# Substitutions in a minibinder against RimM

The binder covers a surface of strands, short helices and loops near the C-terminal end of the target sequence, where hydrophobic side chains lie among glycines, prolines and charged residues. The target is ribosome maturation factor RimM from Acidobacteriota, and the binder is a 64-residue minibinder. All structures and outcomes here are computed predictions, untested by experiment.

Target sequence: MSSKSSRTEPRTDLPDRVTVGRVVRPHGLRGEVVVAVLTDVPGRFAPGNTLLMAREEGGPAEPVEVVLERPHKGGAVIRFAGVEDCNRAEELRGRWLEVERSQVPPAPPGVYYHYELLGCRCLEGGRDLGAVVDLVEDGGGLLLIVADGERRVPIPFVAGFLREVDVAAGRIELELPPGLIDVCASRS

Starting binder: ERRTILLERRFRFEIDGKRKELRYFTEEIDGEKYGRFIFLEIVNDDEDNVEYNEEYVSEWFKIR

In silico complex, binder last:
């Protein structure tokens, strides 16, 4: 028997770590830093939490513990354990803050993490349109850039065009209006 | 760790080296939902006074 069960196999293309912030600059004299917040998950920087700090996104990382958090325009002010003066804080400028993907909570229905949408195969009526290779974000809306070889198809990520979004399977089933692909796709 | 919620919007992007805009509209008429999209090229760099060439205006189509 050559057919397989309809059960979808786990994705293997998802990142091991997910970015939650970036250290912008020192703040004050007691080792605090301003952190640009790059997560929509609440509580990521709560005192007592451990994050991963890296010089490069996805690169070698060290655990760091948050000991103080307070709101700041455009982000948060954070102090990490062991960072008690501004000279030590200055060494953290530009560092990336990450979590293990296993620490990412399940999204509520209708909410999707951007890293899960990347790499999904887009299908319409059994036709494979390609993979999501980029996301364009504008004013809270999202446009998928779907690639099939050199061809690029911009597809609005809107309820009217979506039949099913199964990020666990890496699959997005679409129902597109007539002419969208023919009009909007790249001319390769 | 950015997330998105499904929205109905306009989108600006670059394709074939040109700046484009896709607009998506919905209406509900007598319990039926309809959509329309408009595809435009952005022809200037003035963010305070954006100018467009209208490349395509779809008919209204039924959506779920």
């Amino acid at each position: 028997m050559s057919s397989k069960s309809s059960r979808t196999e786990p994705r293997t293309d998802l990142p091991d770590r997910v970015t939650v912030g970036r250290v912008v600059r020192p703040h004050g004299l007691r080792g605090e830093v301003v952190v640009a917040v790059l997560t929509d998950v609440p509580g990521r920087f709560a005192p007592g939490n451990t994050l991963l700090m890296a010089r490069e996104e996805g690169g070698p990382a060290e655990p760091v513990e948050v000991v103080l958090e307070r709101p700041h325009k455009g982000g948060a002010v954070i102090r990490f354990a062991g960072v008690e003066d501004c000279n030590r804080a200055e060494e953290l400028r530009g560092r990336w803050l990450e979590v293990e993907r296993s620490q990412v909570p399940p999204a509520p229905p209708g909410v999707y993490y951007h890293y899960e949408l990347l790499g999904c195969r887009c299908l319409e009526g059994g036709r494979d349109l390609g993979a999501v290779v980029d996301l364009v974000e504008d004013g809270g809306g999202l446009l998928l850039i779907v690639a099939d070889g050199e061809r690029r198809v911009p597809i609005p990520f809107v309820a009217g065009f979506l039949r099913e979004v199964d990020v666990a399977a890496g699959r997005i089933e679409l129902e597109l209006p007539p002419g969208l692909i023919d009009v909007c796709a790249s001319r390769s | 760790e950015r997330r998105t919620i499904l929205l109905e919007r306009r989108f600006r992007f670059e394709i074939d080296g040109k700046r484009k805009e896709l607009r998506y509209f919905t209406e509900e008429i007598d319990g039926e939902k309809y959509g329309r999209f408009i595809f435009l090229e952005i022809v200037n760099d003035d963010e305070d006074n954006v100018e467009y060439n209208e490349e395509y205006v779809s008919e209204w189509f039924k959506i779920r």

Each step makes one substitution in the template, the best design so far, and is judged against it.

## 1. L7→V

Binder L7, on the first strand, has no steady contact with the target. How does L7→V affect binding?

Predicted binding is essentially unaltered, and the template stays. Valine makes no steady contact either, and the strand seems to accept either aliphatic side chain.

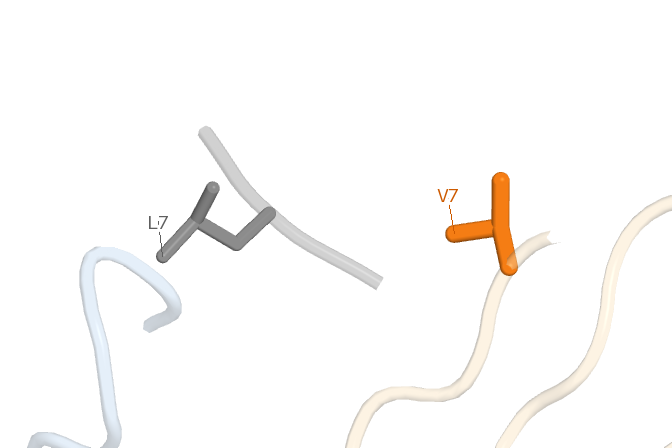
L7→V, with the old binder laid onto the new pose, the old side chain gray and the new one orange; target residues, blue in close-ups, are too distant to draw. The close-ups each come from a single predicted structure, whose polar contacts are dashed; a bond that most other predictions lack is treated as absent in the text.

## 2. I5→Q

Binder I5, on the same strand, also lacks a steady target partner. Does I5→Q improve, impair or maintain binding?

It likely impairs binding in the prediction, so isoleucine stays. The variant cannot be placed reliably on the target. Isoleucine favors strands and may support the binder's own fold better than polar glutamine does.

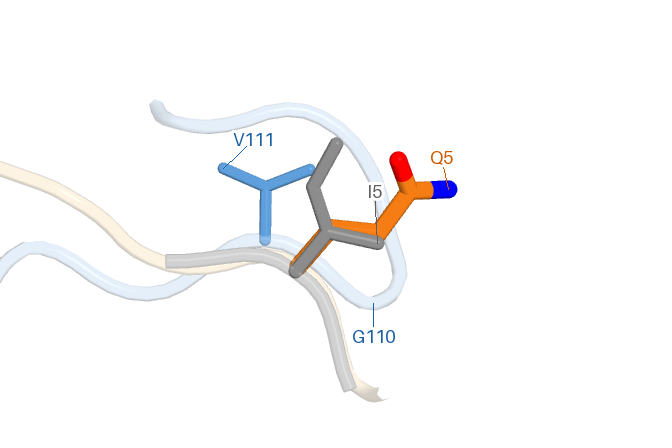
I5→Q, with target G110 and V111.

## 3. R2→N

Binder R2 lies in the opening loop, without lasting target contact. Suppose R2→N is introduced: what happens?

Binding is predicted to improve, and this variant becomes the template. N2 has no steady contact either, but the pose shifts: binder F39 gains target P154, while binder I15 leaves target S186. The benefit appears indirect, with no clear cause in the contacts.

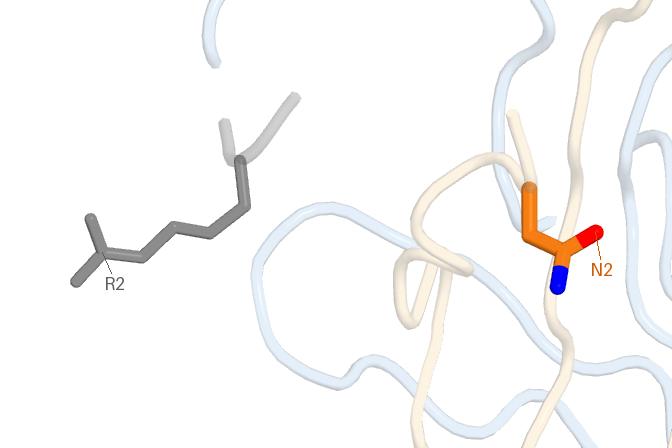
R2→N, with the old binder laid onto the new pose and no target residue near enough to draw.

## 4. Y56→G

Binder Y56, on the fourth strand, rests against V183 in a target helix. What is the effect of Y56→G?

Predicted binding suffers, and tyrosine is kept. Glycine only grazes V183, and the pose shifts. Binder F37 gains target F161, but binder R9, I15 and Y24 lose target G141, P154 and V158, respectively. A bulky side chain here probably helps seat the whole sheet.

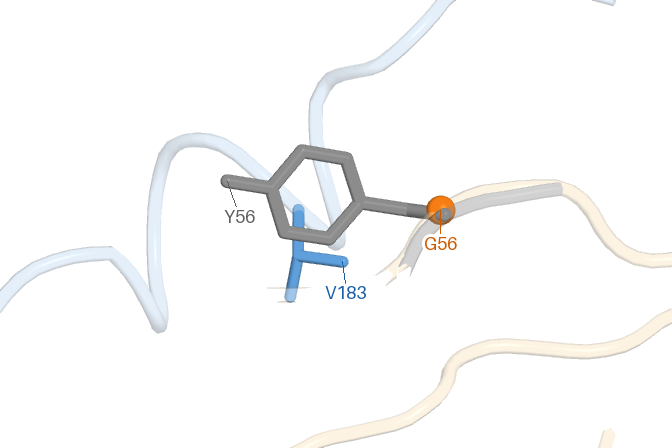
Y56→G beside target V183, with the old binder laid onto the new pose.

## 5. Y56→F

Binder Y56 still leans on target V183. Does Y56→F strengthen, weaken or preserve binding?

It is expected to preserve it, and the template is unchanged. Phenylalanine meets V183 and also target G179. Together with the glycine result, this suggests that the ring matters and the hydroxyl is dispensable.

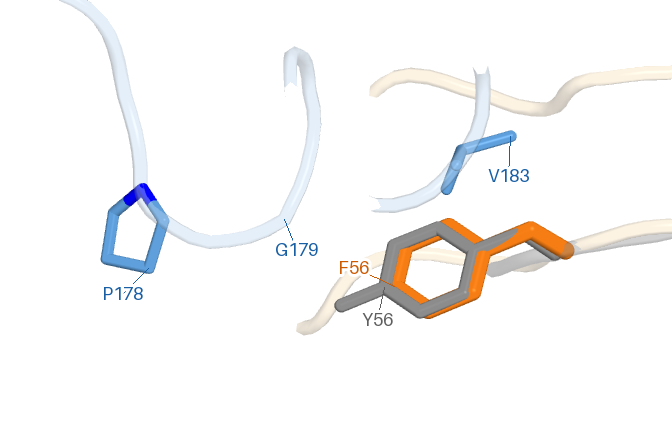
Y56→F, with target P178, G179 and V183.

## 6. N44→G

Binder N44, on the third strand, has no consistent target contact. What would happen with N44→G?

Little change is predicted, so asparagine stays. Glycine also stays clear of the target. Binder R64 loses its salt bridge to target E175, which suggests that this pairing contributes little.

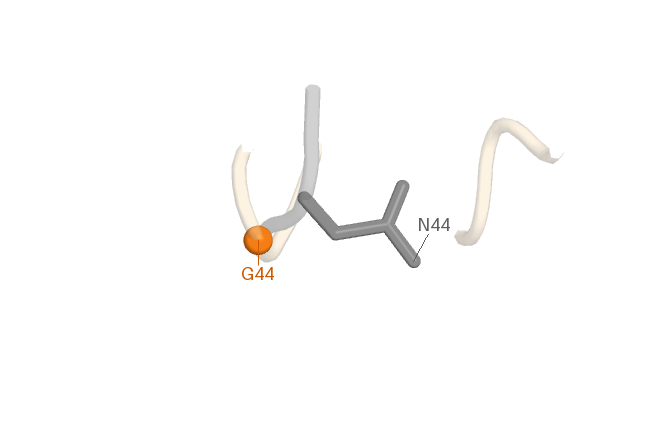
N44→G, with no target residue close enough to show.

## 7. F61→A

Binder F61, in the closing loop, lies against target F161 and P177. How does binding respond to F61→A?

Modelled binding suffers, and the template keeps phenylalanine. Alanine touches target P178 instead, the pose shifts, and binder R9 loses target G141. A methyl group is probably too small to span the target's aromatic ring and proline.

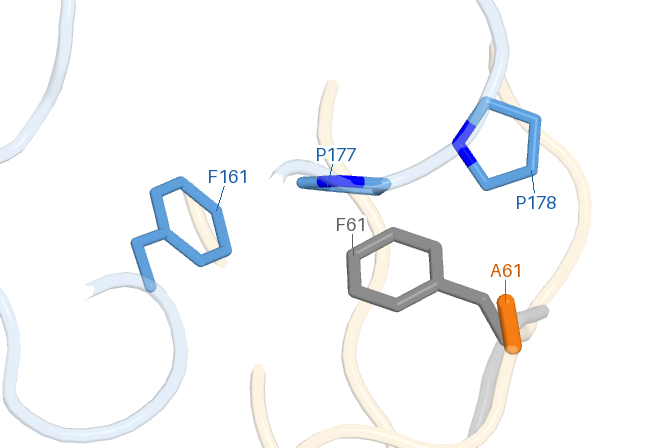
F61→A, with target F161, P177 and P178.

## 8. F13→Q

Binder F13, on the first strand, nestles among target L143, I145 and P154. Is F13→Q likely to help, hurt or make no difference?

It is predicted to hurt binding severely, and F13 stays. No dependable bound arrangement emerges. A polar amide is presumably a poor replacement for a ring covering these nonpolar side chains.

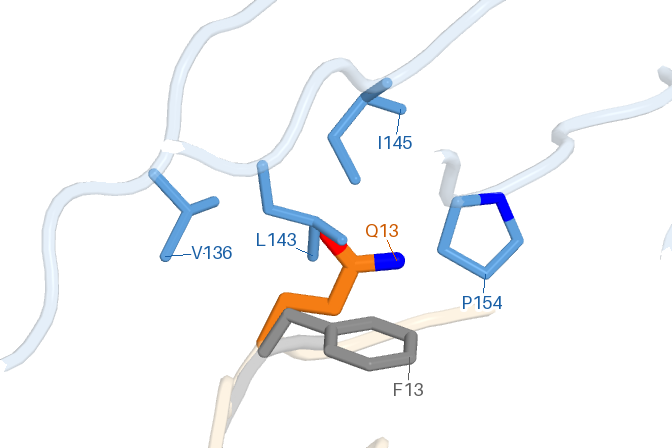
F13→Q, with the variant laid onto the earlier design's pose beside target V136, L143, I145 and P154.

## 9. F61→H

Binder F61 bridges target F161 and P177 from its loop. If F61→H is made, what becomes of binding?

It is expected to weaken, so the template stands. Histidine keeps P177 but not F161, and binder Y24 loses target V158. Since both alanine and this smaller, more polar ring fall short, the site seems to need a large hydrophobic face.

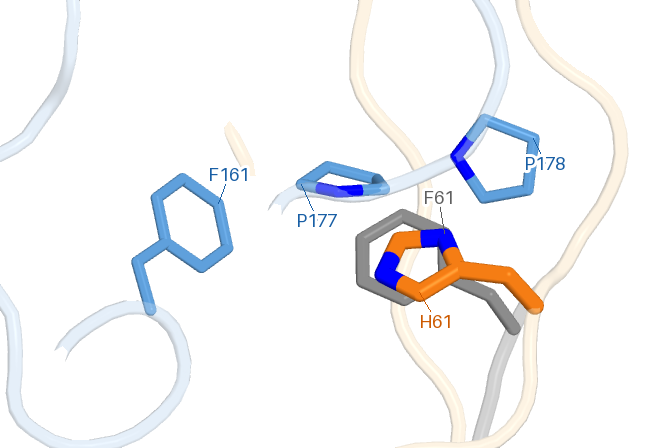
F61→H, with target F161, P177 and P178.

## 10. I63→L

Binder I63, in the closing loop, only brushes G160 in a target helix. What does I63→L do to binding?

Predicted binding improves, and L63 joins the template. Leucine settles more fully against G160. Its branch point lies farther from the backbone, which may help it reach the surface that glycine leaves exposed.

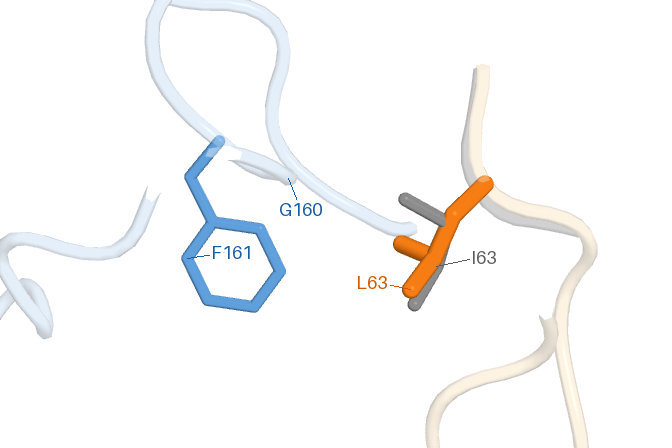
I63→L, with target G160 and F161.

## 11. L22→Y

Binder L22, on the second strand, sits against target P156. Does L22→Y improve, impair or maintain binding?

It greatly impairs computed binding, and leucine is retained. The variant has no trustworthy placement, so its contacts are unknown. Tyrosine may be too large for this central position, or may bury its hydroxyl without a partner.

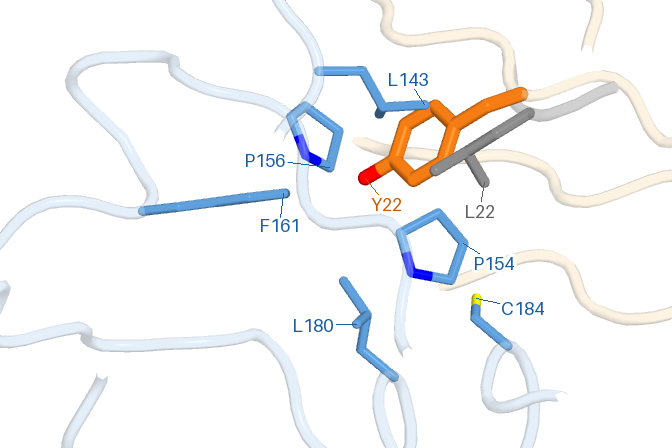
L22→Y, with target L143, P154, P156, F161, L180 and C184.

## 12. T26→E

Binder T26, farther along the second strand, makes no steady target contact. Suppose T26→E is introduced: how does binding fare?

It is predicted to improve, and E26 is carried forward. Glutamate lightly touches target V158 and G160, while binder F11 gains target V136 and binder I15 loses target P154. No new salt bridge appears, so the gain may reflect a subtle reseating, though the contacts leave this open.

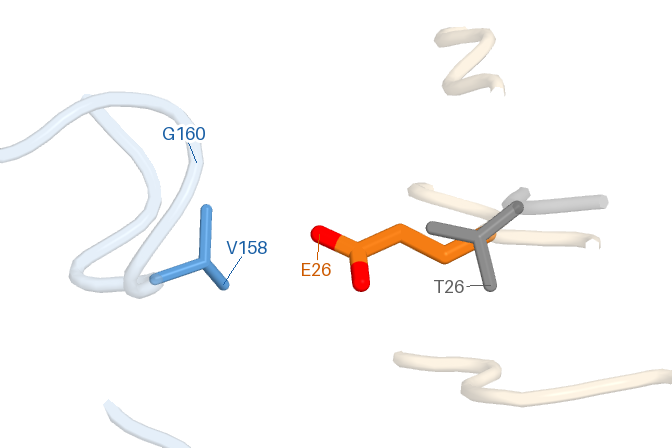
T26→E, with target V158 and G160.

## 13. R19→K

Binder R19, also on the second strand, has no regular target partner. What is the effect of R19→K?

The predicted effect is neutral, and arginine stays. Lysine keeps the positive charge and likewise does not engage the target, which probably explains the tolerance.

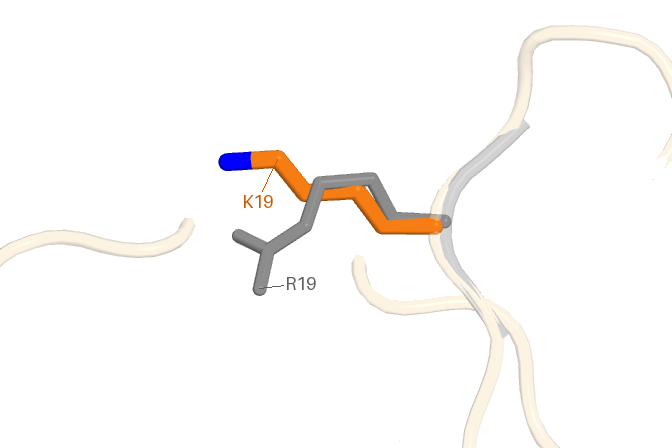
R19→K, with no target residue within drawing distance.

## 14. R12→N

Binder R12, on the first strand, just skims target V136. Does R12→N raise, lower or maintain affinity?

It likely maintains the modelled affinity, leaving the template as it is. Asparagine skims V136 too, and binder I15 regains target P154. Arginine's length and charge appear unnecessary here.

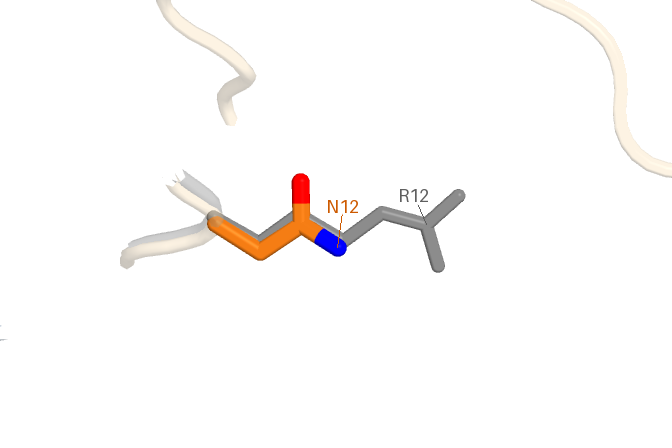
R12→N, with no target residue near enough to draw.

## 15. R10→Q

Binder R10, on the first strand, forms a backbone hydrogen bond to target D138. What would follow from R10→Q?

Hardly any change in binding is predicted, and R10 remains. Glutamine makes the same bond. Because that link uses the main chain, the side chain probably matters little.

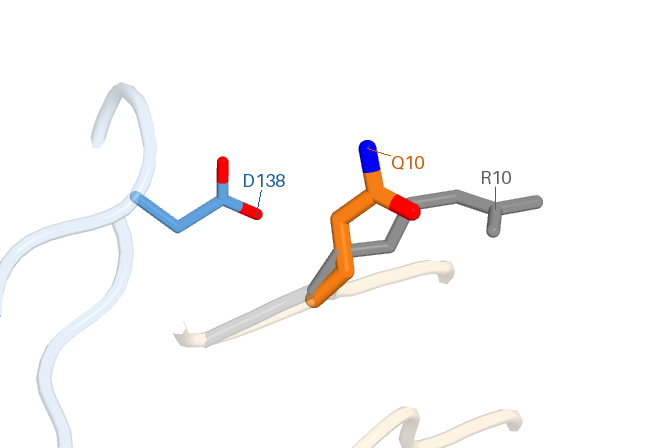
R10→Q, with target D138.

## 16. I15→F

Binder I15, at the end of the first strand, contacts target R152 and S186. How does I15→F affect binding?

Computed binding is about the same, so isoleucine stays. Phenylalanine keeps both partners and adds target I145, P154 and A185. Binder D16 gains target R187 and binder L22 gains target P154, but binder F13 loses target I145. The new ring may partly take over surface that its neighbor already covers.

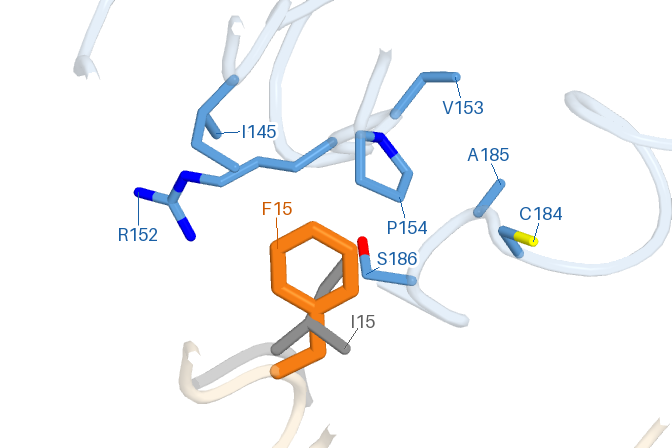
I15→F, with target I145, R152, V153, P154, C184, A185 and S186.

## Which design ranks highest?

The best design is the template from step 12, carrying R2→N, I63→L and T26→E. Its predicted binding is far better than that of the starting binder, and its interface is modelled with confidence.

Final binder: ENRTILLERRFRFEIDGKRKELRYFEEEIDGEKYGRFIFLEIVNDDEDNVEYNEEYVSEWFKLR

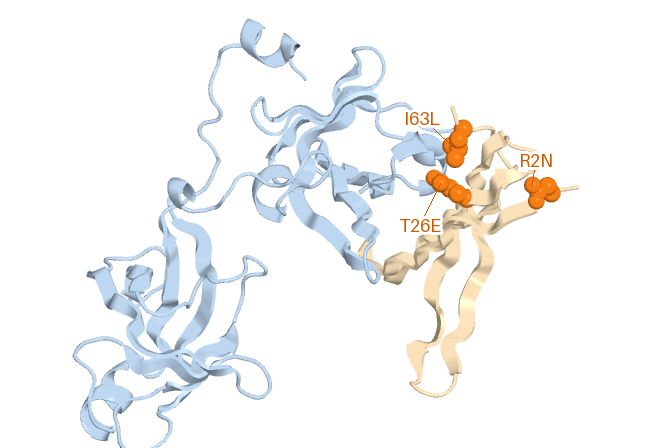
The whole final complex, with the target pale blue, the binder pale orange and the side chains that differ from the start as orange spheres.

## What does this target want from a binder?

The predictions favor a sheet with a closely fitted hydrophobic face. Binder F13 covers target L143, I145 and P154, and binder L22 fits against target P156. Binder F61 spans target F161 and P177, while either tyrosine or phenylalanine at binder position 56 covers target V183. Binder F11, Y24, F37 and F39 extend this face, although no step tests them, and the backbone at position 10 bonds to target D138.

Around this core, the predictions prefer N2, E26 and L63 in the binder, though none holds a firm target contact in the final model. Binder positions 7, 10, 12, 15, 19 and 44 tolerate the substitutions tried, and extra contacts alone need not bring a gain. The predictions argue against glutamine at binder positions 5 and 13, tyrosine at 22, glycine at 56, and a small or more polar side chain at 61, with the heaviest penalties at 13 and 22.